Shaping a minibinder for YybR

The target is the putative HTH-type transcriptional regulator YybR: MKPRRSVCPVACTLDILGDKWTLLVVRDMLLGNTMFKEFMASPEGIATNILSDRLQRLVECGIAERFTPEDSNGKDAYRLTPKGKDLRPVILAMLKWGEKHVEGSEARLKK

The starting binder has 71 residues: DEFERNIRRQVREVKRQQRELTRRVLRRLRRAGASEEELAEAAAEIRRQAYAQMDRNLAPNLEADERARNQ

Computed backbone of the complex, before any changes:
Amino acid sequence: MKPRRSVCPVACTLDILGDKWTLLVVRDMLLGNTMFKEFMASPEGIATNILSDRLQRLVECGIAERFTPEDSNGKDAYRLTPKGKDLRPVILAMLKWGEKHVEGSEARLKK
Amino acid sequence: DEFERNIRRQVREVKRQQRELTRRVLRRLRRAGASEEELAEAAAEIRRQAYAQMDRNLAPNLEADERARNQ
């Protein structure tokens, strides 16, 4: 059993979600995306191996669940569990903070 | 739930508009002699703008969801 670095709930949350990609995958699930190809289409450009790893982690932590849609030709899909849907306020807080404090337009990004 | 219903409806519409705009812009650029690289870049820009609209739609829906949770 791997011990946590601390019992602080923020630190524990970051142990699961604390990288550049995982919360973007959650965002995409909130937008209704379920298929691997849909997550790959996001403009941030996640690599296939990273996406696969992050989906597995989300499932292992009970944030997402795997299912097989009837029209998917047997391909797996992913959706948020009730536990995962509790991340809605978290995503909202990040959106608000980013909109207020971080320049998000390409016109403001230095080349 | 109501959050999911609303966001999915809005995303479907944005994606529909993106597909239509992409077809029109790429047809126009191809007639004008654009390279495959130029076509790909134009499609990618339209996709980025569509995702930006989805993000703009996300916040109001999340705010409404938060209000519903606090009742």
């Amino acid at each position: 059993m791997k011990p946590r670095r601390s019992v602080c709930p923020v630190a524990c949350t970051l142990d699961i979600l604390g990288d550049k990609w995982t919360l973007l995958v959650v965002r995409d699930m909130l937008l209704g995306n379920t298929m691997f190809k849909e997550f790959m289409a996001s403009p941030e450009g996640i690599a296939t191996n990273i996406l696969s790893d992050r989906l597995q982690r989300l499932v292992e932590c009970g944030i997402a669940e795997r299912f097989t849609p009837e029209d998917s030709n047997g391909k797996d899909a992913y959706r948020l569990t009730p536990k995962g849907k509790d991340l809605r306020p978290v995503i909202l807080a990040m959106l608000k903070w980013g909109e207020k404090h971080v320049e998000g337009s390409e016109a403001r990004l230095k080349k | 739930d109501e959050f999911e219903r609303n966001i999915r409806r809005q995303v479907r519409e944005v994606k529909r508009q993106q597909r239509e705009l992409t077809r029109r812009v790429l047809r126009r650029l191809r007639r004008a002699g654009a390279s495959e690289e130029e076509l790909a870049e134009a499609a990618a820009e339209i996709r980025r703008q569509a995702y930006a609209q989805m993000d703009r739609n996300l916040a109001p829906n999340l705010e409404a969801d938060e209000r519903a949770r606090n009742q």

The site centers on the target's hydrophobic L30, L31, I91, L92 and L95, bordered by charged residues such as R27, K85, R88 and K96 and by loops carrying G32, P43 and A107 to L109. The binder meets it with two helices. Every structure and outcome here is a computational prediction, with no experimental measurement behind it.

Each trial mutates the reference, meaning the best design so far, and is compared with it. From here on, residues belong to the binder unless marked as the target's.

Trial 1 makes F3M in the first helix, where F3 rests against target L30 and R88. What does this do to predicted affinity?

Result: It reduces it. M3 keeps target R88 but loses L30, suggesting that the aromatic ring spans the two better than a flexible chain does. The start remains the reference.

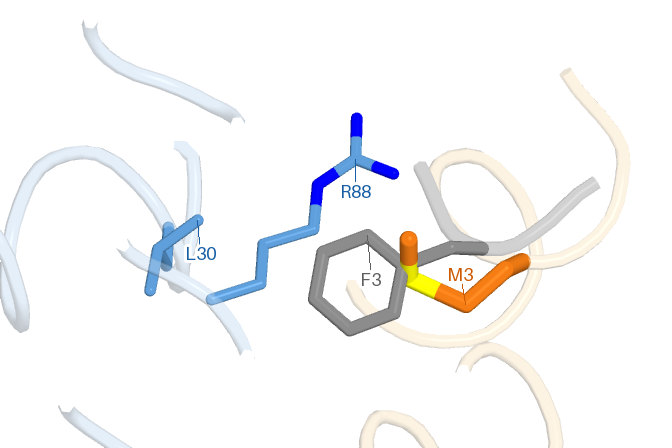
F3M, with the old side chain gray, the new one orange, and target L30 and R88 blue. Only one of the repeated predictions is pictured each time, with dashes for its possible hydrogen bonds; the discussion ignores those that don't recur across predictions.

Trial 2 combines F3Q, E45S, R47Q and L58M. Besides the F3 contacts, R47 hydrogen-bonds to the backbone of target A41, and L58 meets target L31 and L95; E45 has no lasting contact. Is binding preserved?

Result: No, predicted binding falls sharply, and the binder cannot be placed reliably. Disturbed hydrophobic packing may contribute, though no mutation is isolated.

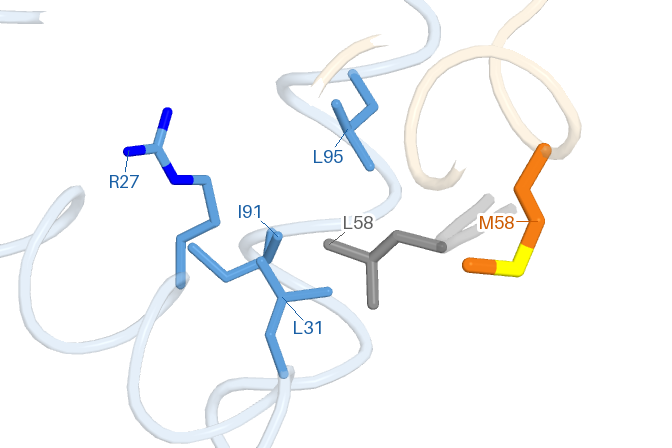
L58M, overlaid on the reference pose, with target R27, L31, I91 and L95.

Trial 3 brings I7L, L58F and L62F. I7 and L58 share target L31, while L62, in the second helix, lies against target R88, I91 and L92. Better binder, worse binder, or equivalent?

Result: A far worse predicted binder, with no dependable pose. Two added rings may crowd the center of the interface.

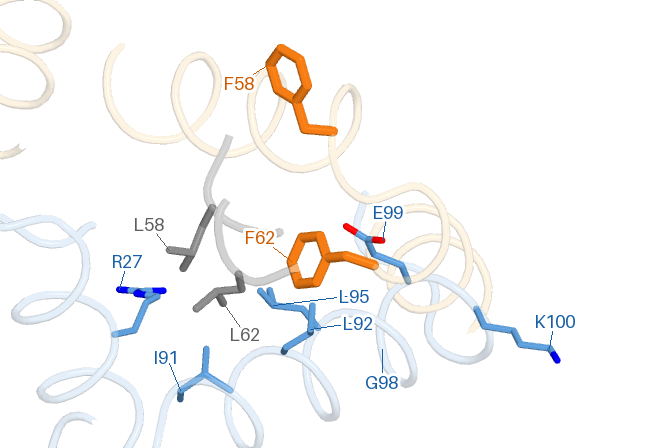
L58F and L62F, overlaid on the reference pose, with target residues including I91, L92 and L95.

Trial 4 makes R8H in the first helix, where R8 only grazes target G32. Does the target gain a stronger partner?

Result: Yes, a stronger predicted partner. H8 settles against target G32, and Y51 gains target A41. A compact ring probably fits well against glycine's exposed backbone. R8H is carried forward.

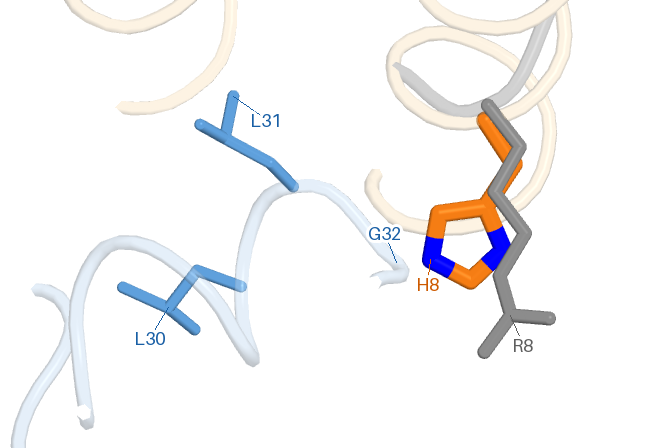
R8H with target L30, L31 and G32.

Trial 5 introduces Y51M, D55W and R69W along the second helix. Y51 covers target A41, S42 and P43, D55 forms a salt bridge with target R27, and R69 sits near the like-charged target R88. What happens to predicted affinity?

Result: It drops steeply. W55 reaches target R27, P43 and E106, but M51 only skims the loop, W69 finds no steady partner, and K15 and R47 lose their hydrogen bonds. The new packing apparently cannot repay these losses.

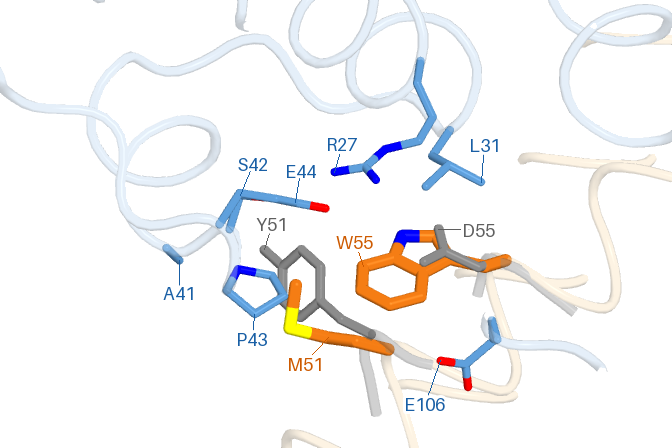
D55W and Y51M with target residues including R27, S42, P43 and E106.

Trial 6 makes D55N, A59M and P60A. D55 pairs with target R27, A59 just reaches target L92, L95 and E99, and P60 has no regular contact. Is binding preserved?

Result: Preserved and improved, by prediction. M59 nestles among target L95, K96, E99 and A107, although N55 gives up the salt bridge and Y51 loses target A41. Methionine plausibly fills vacant space, and removing proline may steady the helix. All three mutations join the reference.

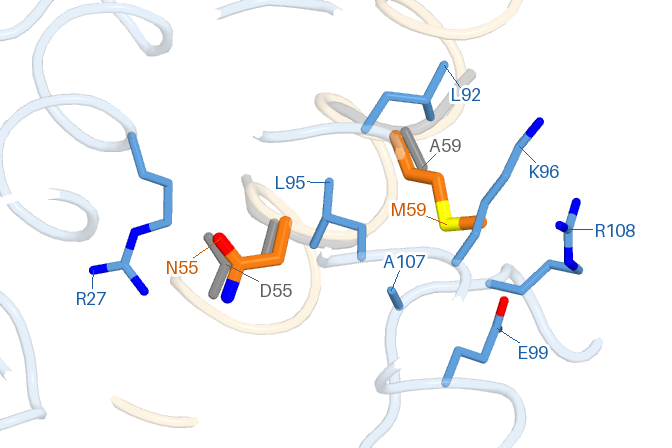
A59M and D55N with target residues including R27, L95, K96 and A107.

Trial 7 combines I7L, R31E, N55D and M59L. I7 touches target L31, R31 has no steady partner, N55 brushes target R27, and M59 holds its new patch. Better, worse, or equivalent?

Result: A worse predicted binder. L7 keeps target L31, but L59 retains only target L95, D55 regains no salt bridge, and L58 and E63 lose some packing. Branched leucine may lack methionine's reach.

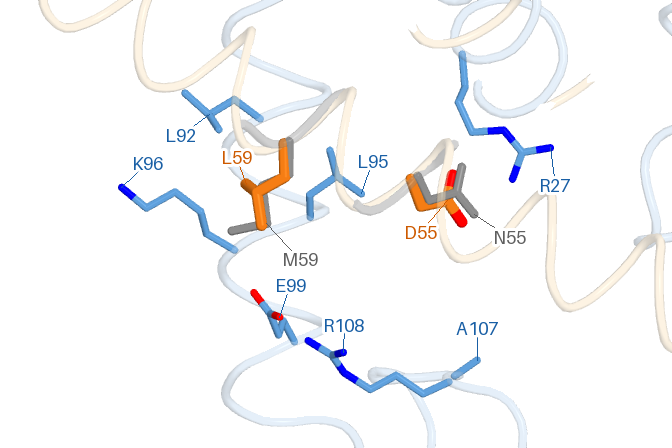
M59L and N55D with target residues including R27, L95, K96 and A107.

Trial 8 applies F3L, V11L, L58V and D65E. F3 meets target L30 and R88, V11 and L58 share target L31, and D65 pairs with target R88. Is this a stronger partner?

Result: No, it is predicted to be much weaker, and its placement is uncertain. Each swap conserves general chemistry, so shape and length probably matter.

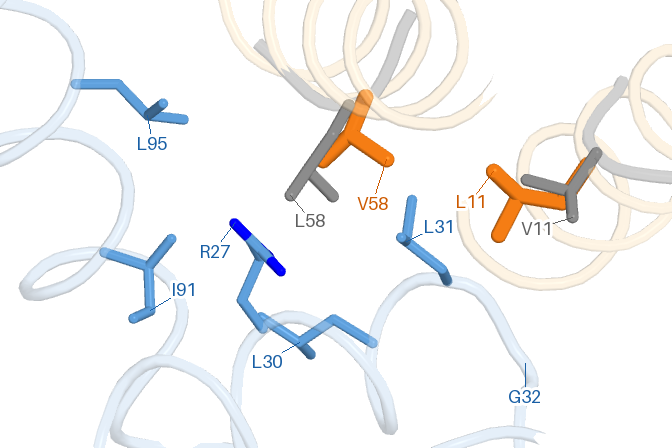
L58V and V11L, overlaid on the reference pose, with target residues including L31, G32 and L95.

Trial 9 makes K15Y, R48K, Q53W and M59W. K15 bonds with target N33 and E38, R48 grazes target P43, Q53 has no lasting contact, and M59 packs around target L95. How does predicted affinity respond?

Result: It falls greatly, leaving no trustworthy pose. Losing the lysine's charge or overfilling position 59 could be responsible.

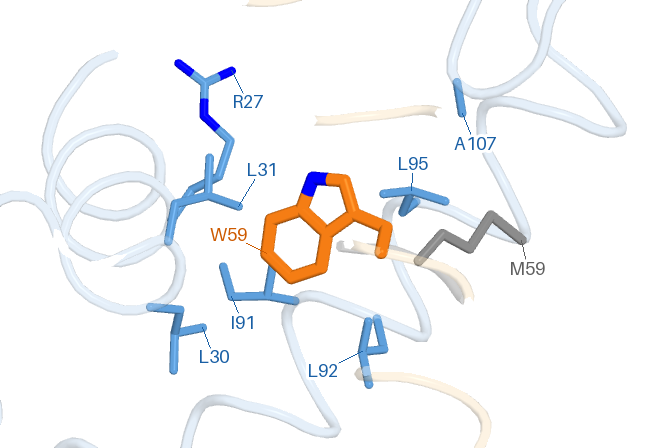
M59W with target residues including L92, L95 and A107.

Trial 10 brings V11M, M54Q and L62R. V11 and M54 press on target L31, and L62 on target R88, I91 and L92. Does binding hold up?

Result: No, it is expected to be far weaker, and no clear pose emerges. Polar side chains are likely costly to bury against this hydrophobic surface.

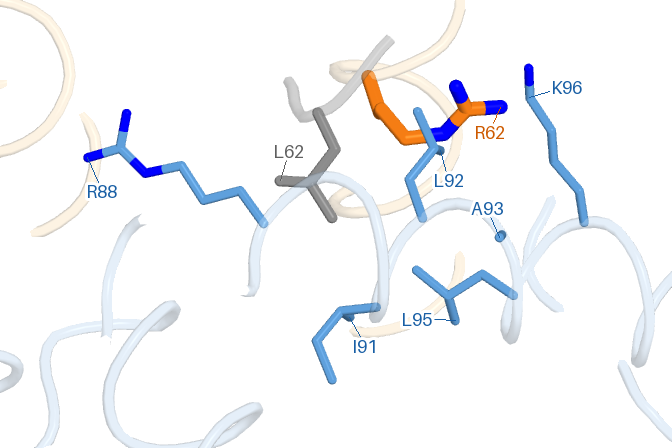
L62R, overlaid on the reference pose, with target residues including R88, I91 and L92.

Trial 11 combines V11L, R47L, Q53I and E63V. V11 contacts target L31, R47 now only brushes target A41, Q53 has no regular partner, and E63 lies along target L92 and K96. Better, worse, or equivalent?

Result: Worse, by prediction. L11 adds target G32 and L47 meets target P43, but V63 scarcely reaches its partners and F3 loses target L30. The losses seem to outweigh the gains.

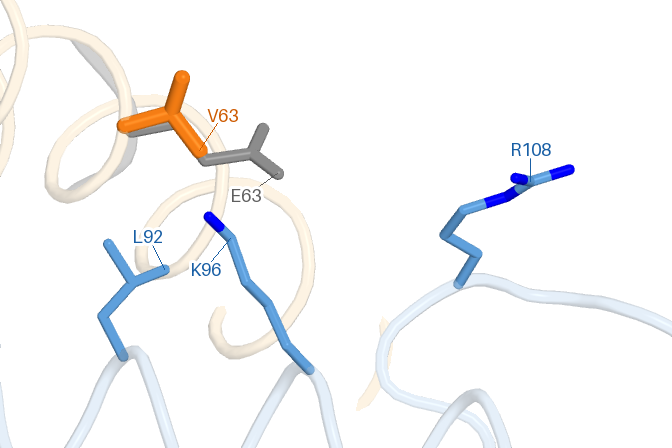
E63V with target L92, K96 and R108.

Trial 12 introduces E4I, R47W, R56W and L62K. E4 forms salt bridges with target K85 and R88, R47 and R56 lightly touch target A41 and E106 to R108 respectively, and L62 covers target I91 and L92. Does the target get a stronger partner?

Result: No, a far weaker one in the computation, with an unresolved pose. Removing an acid and adding a lysine near target R88 probably spoils the charge match.

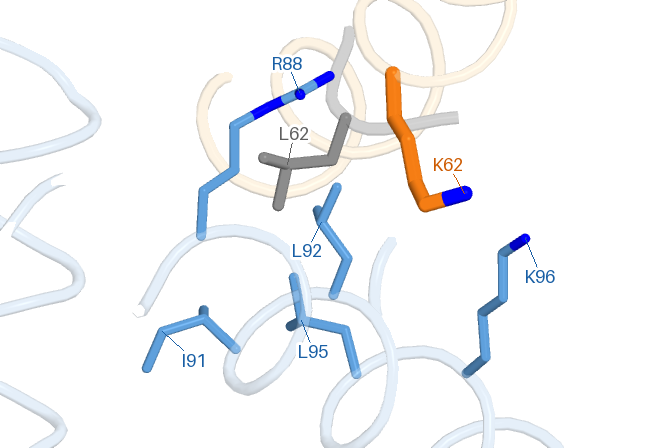
L62K with target R88, I91, L92, L95 and K96.

Trial 13 makes L58F alone, where leucine sits against target L31 and L95. What does it do to predicted affinity?

Result: It reduces it greatly. F58 touches target R27, L30, L31, I91 and L95, yet F3 loses target L30 and L62 loses target I91. The ring appears to win its contacts by displacing its neighbors.

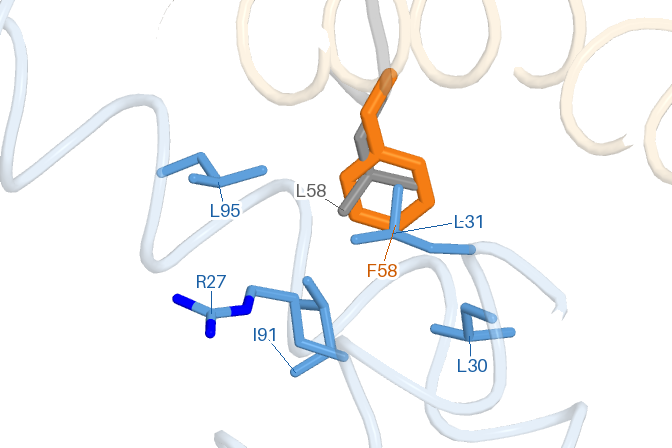
L58F with target R27, L30, L31, I91 and L95.

Trial 14 applies Q18E in the first helix and A52D, N57L and A60V in the second. None of the old residues steadily contacts the target. Is binding preserved?

Result: Predicted binding is preserved and improved. Only L57 reaches the target, grazing its L109, while M59 loses target E99. These contacts do not explain the gain. All four mutations enter the reference.

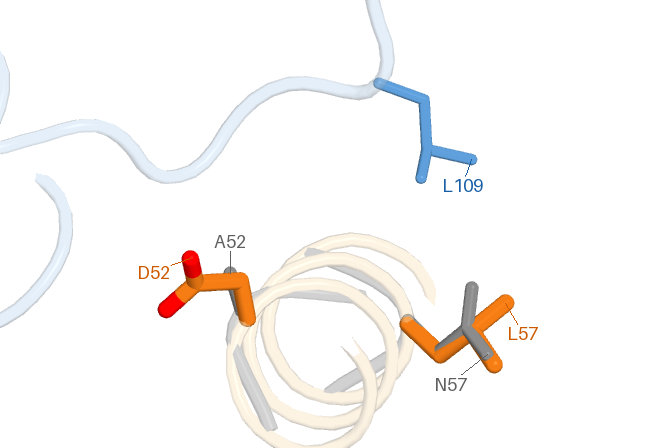
A52D and N57L with target L109.

Trial 15 makes I7W, Y51M and R56D. I7 meets target L31, and Y51 target S42 and P43. R56 now lies along target A107 to L109, hydrogen-bonding to that loop's backbone at R108. Better, worse, or equivalent?

Result: A much worse predicted binder. M51 contacts target R27 and P43, but W7 and D56 make only glancing contact. Despite gains at H8 and M59, F3 loses its packing and D1 its salt bridge to target R88. Tryptophan may pry the first helix away while aspartate releases the loop.

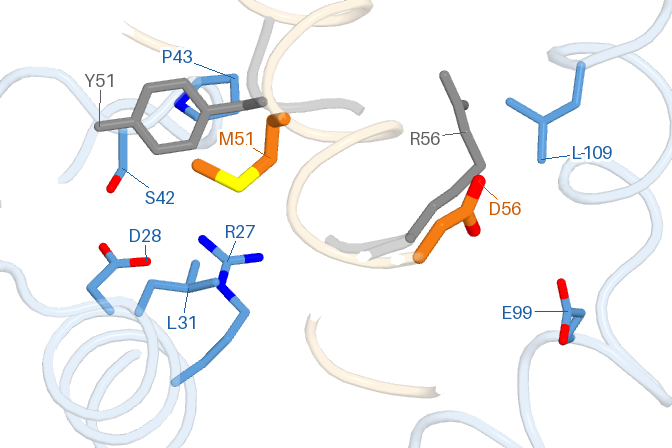
Y51M and R56D with target residues including R27, S42, P43 and L109.

Trial 16 combines E45R, N55E, V60A and N61A. Of the old residues, only N55 reaches the target, brushing its R27 and L31. Is this a stronger partner?

Result: No, a weaker predicted partner. E55 pairs with target R27 but approaches the negative target E44. I7 and M54 lose target L31, and R56 loses target A107. Repulsion and lost packing may outweigh the salt bridge.

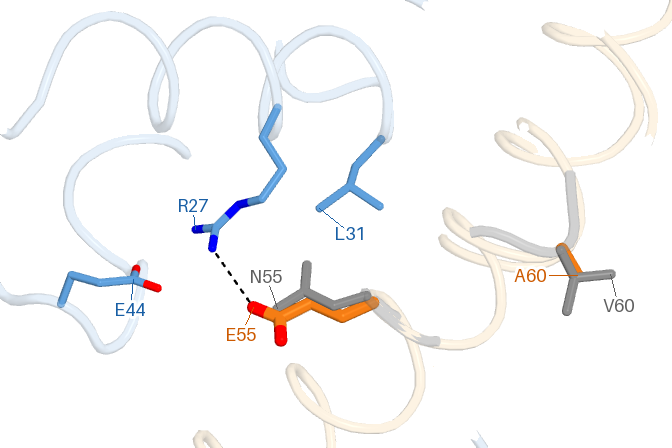
N55E and V60A with target R27, L31 and E44.

The best design comes from trial 14 and carries R8H, Q18E, A52D, D55N, N57L, A59M and P60V. Its interface is confidently modelled, and it is predicted to bind far better than the start: DEFERNIHRQVREVKRQERELTRRVLRRLRRAGASEEELAEAAAEIRRQAYDQMNRLLMVNLEADERARNQ

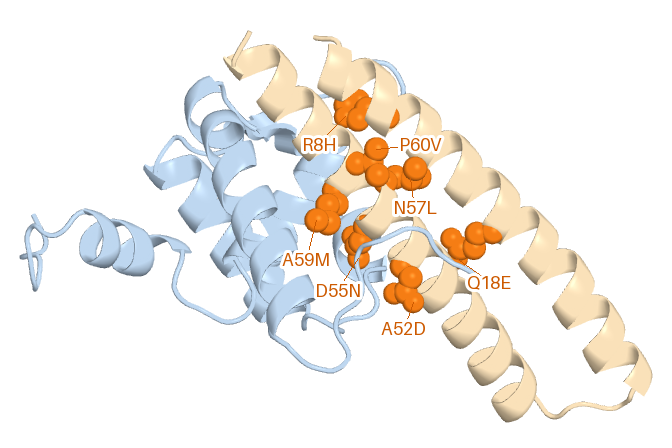
The final complex, with the target pale blue, the binder pale orange, and side chains that differ from the start as orange spheres.

What, then, does YybR want? The predictions favor a closely fitted hydrophobic center: F3 on target L30 and R88, then I7, V11, M54 and L58 around target L31, and L62 on target I91 and L92. Single mutations support phenylalanine over methionine at 3, histidine over arginine at 8, and leucine over phenylalanine at 58. Grouped mutations suggest, less firmly, a long, flexible methionine at 59 and a small, neutral asparagine at 55.

At the rim, the favored design sets acidic D1, E4 and D65 against target R88, E66 against target K96, and basic K15 against target N33 and E38, while Y51 and R56 hold the target's P43 and R108 loops. The predictions discourage extra bulk in the center, positive charge at 62 (seen only alongside other mutations), and new contacts bought at the expense of existing packing.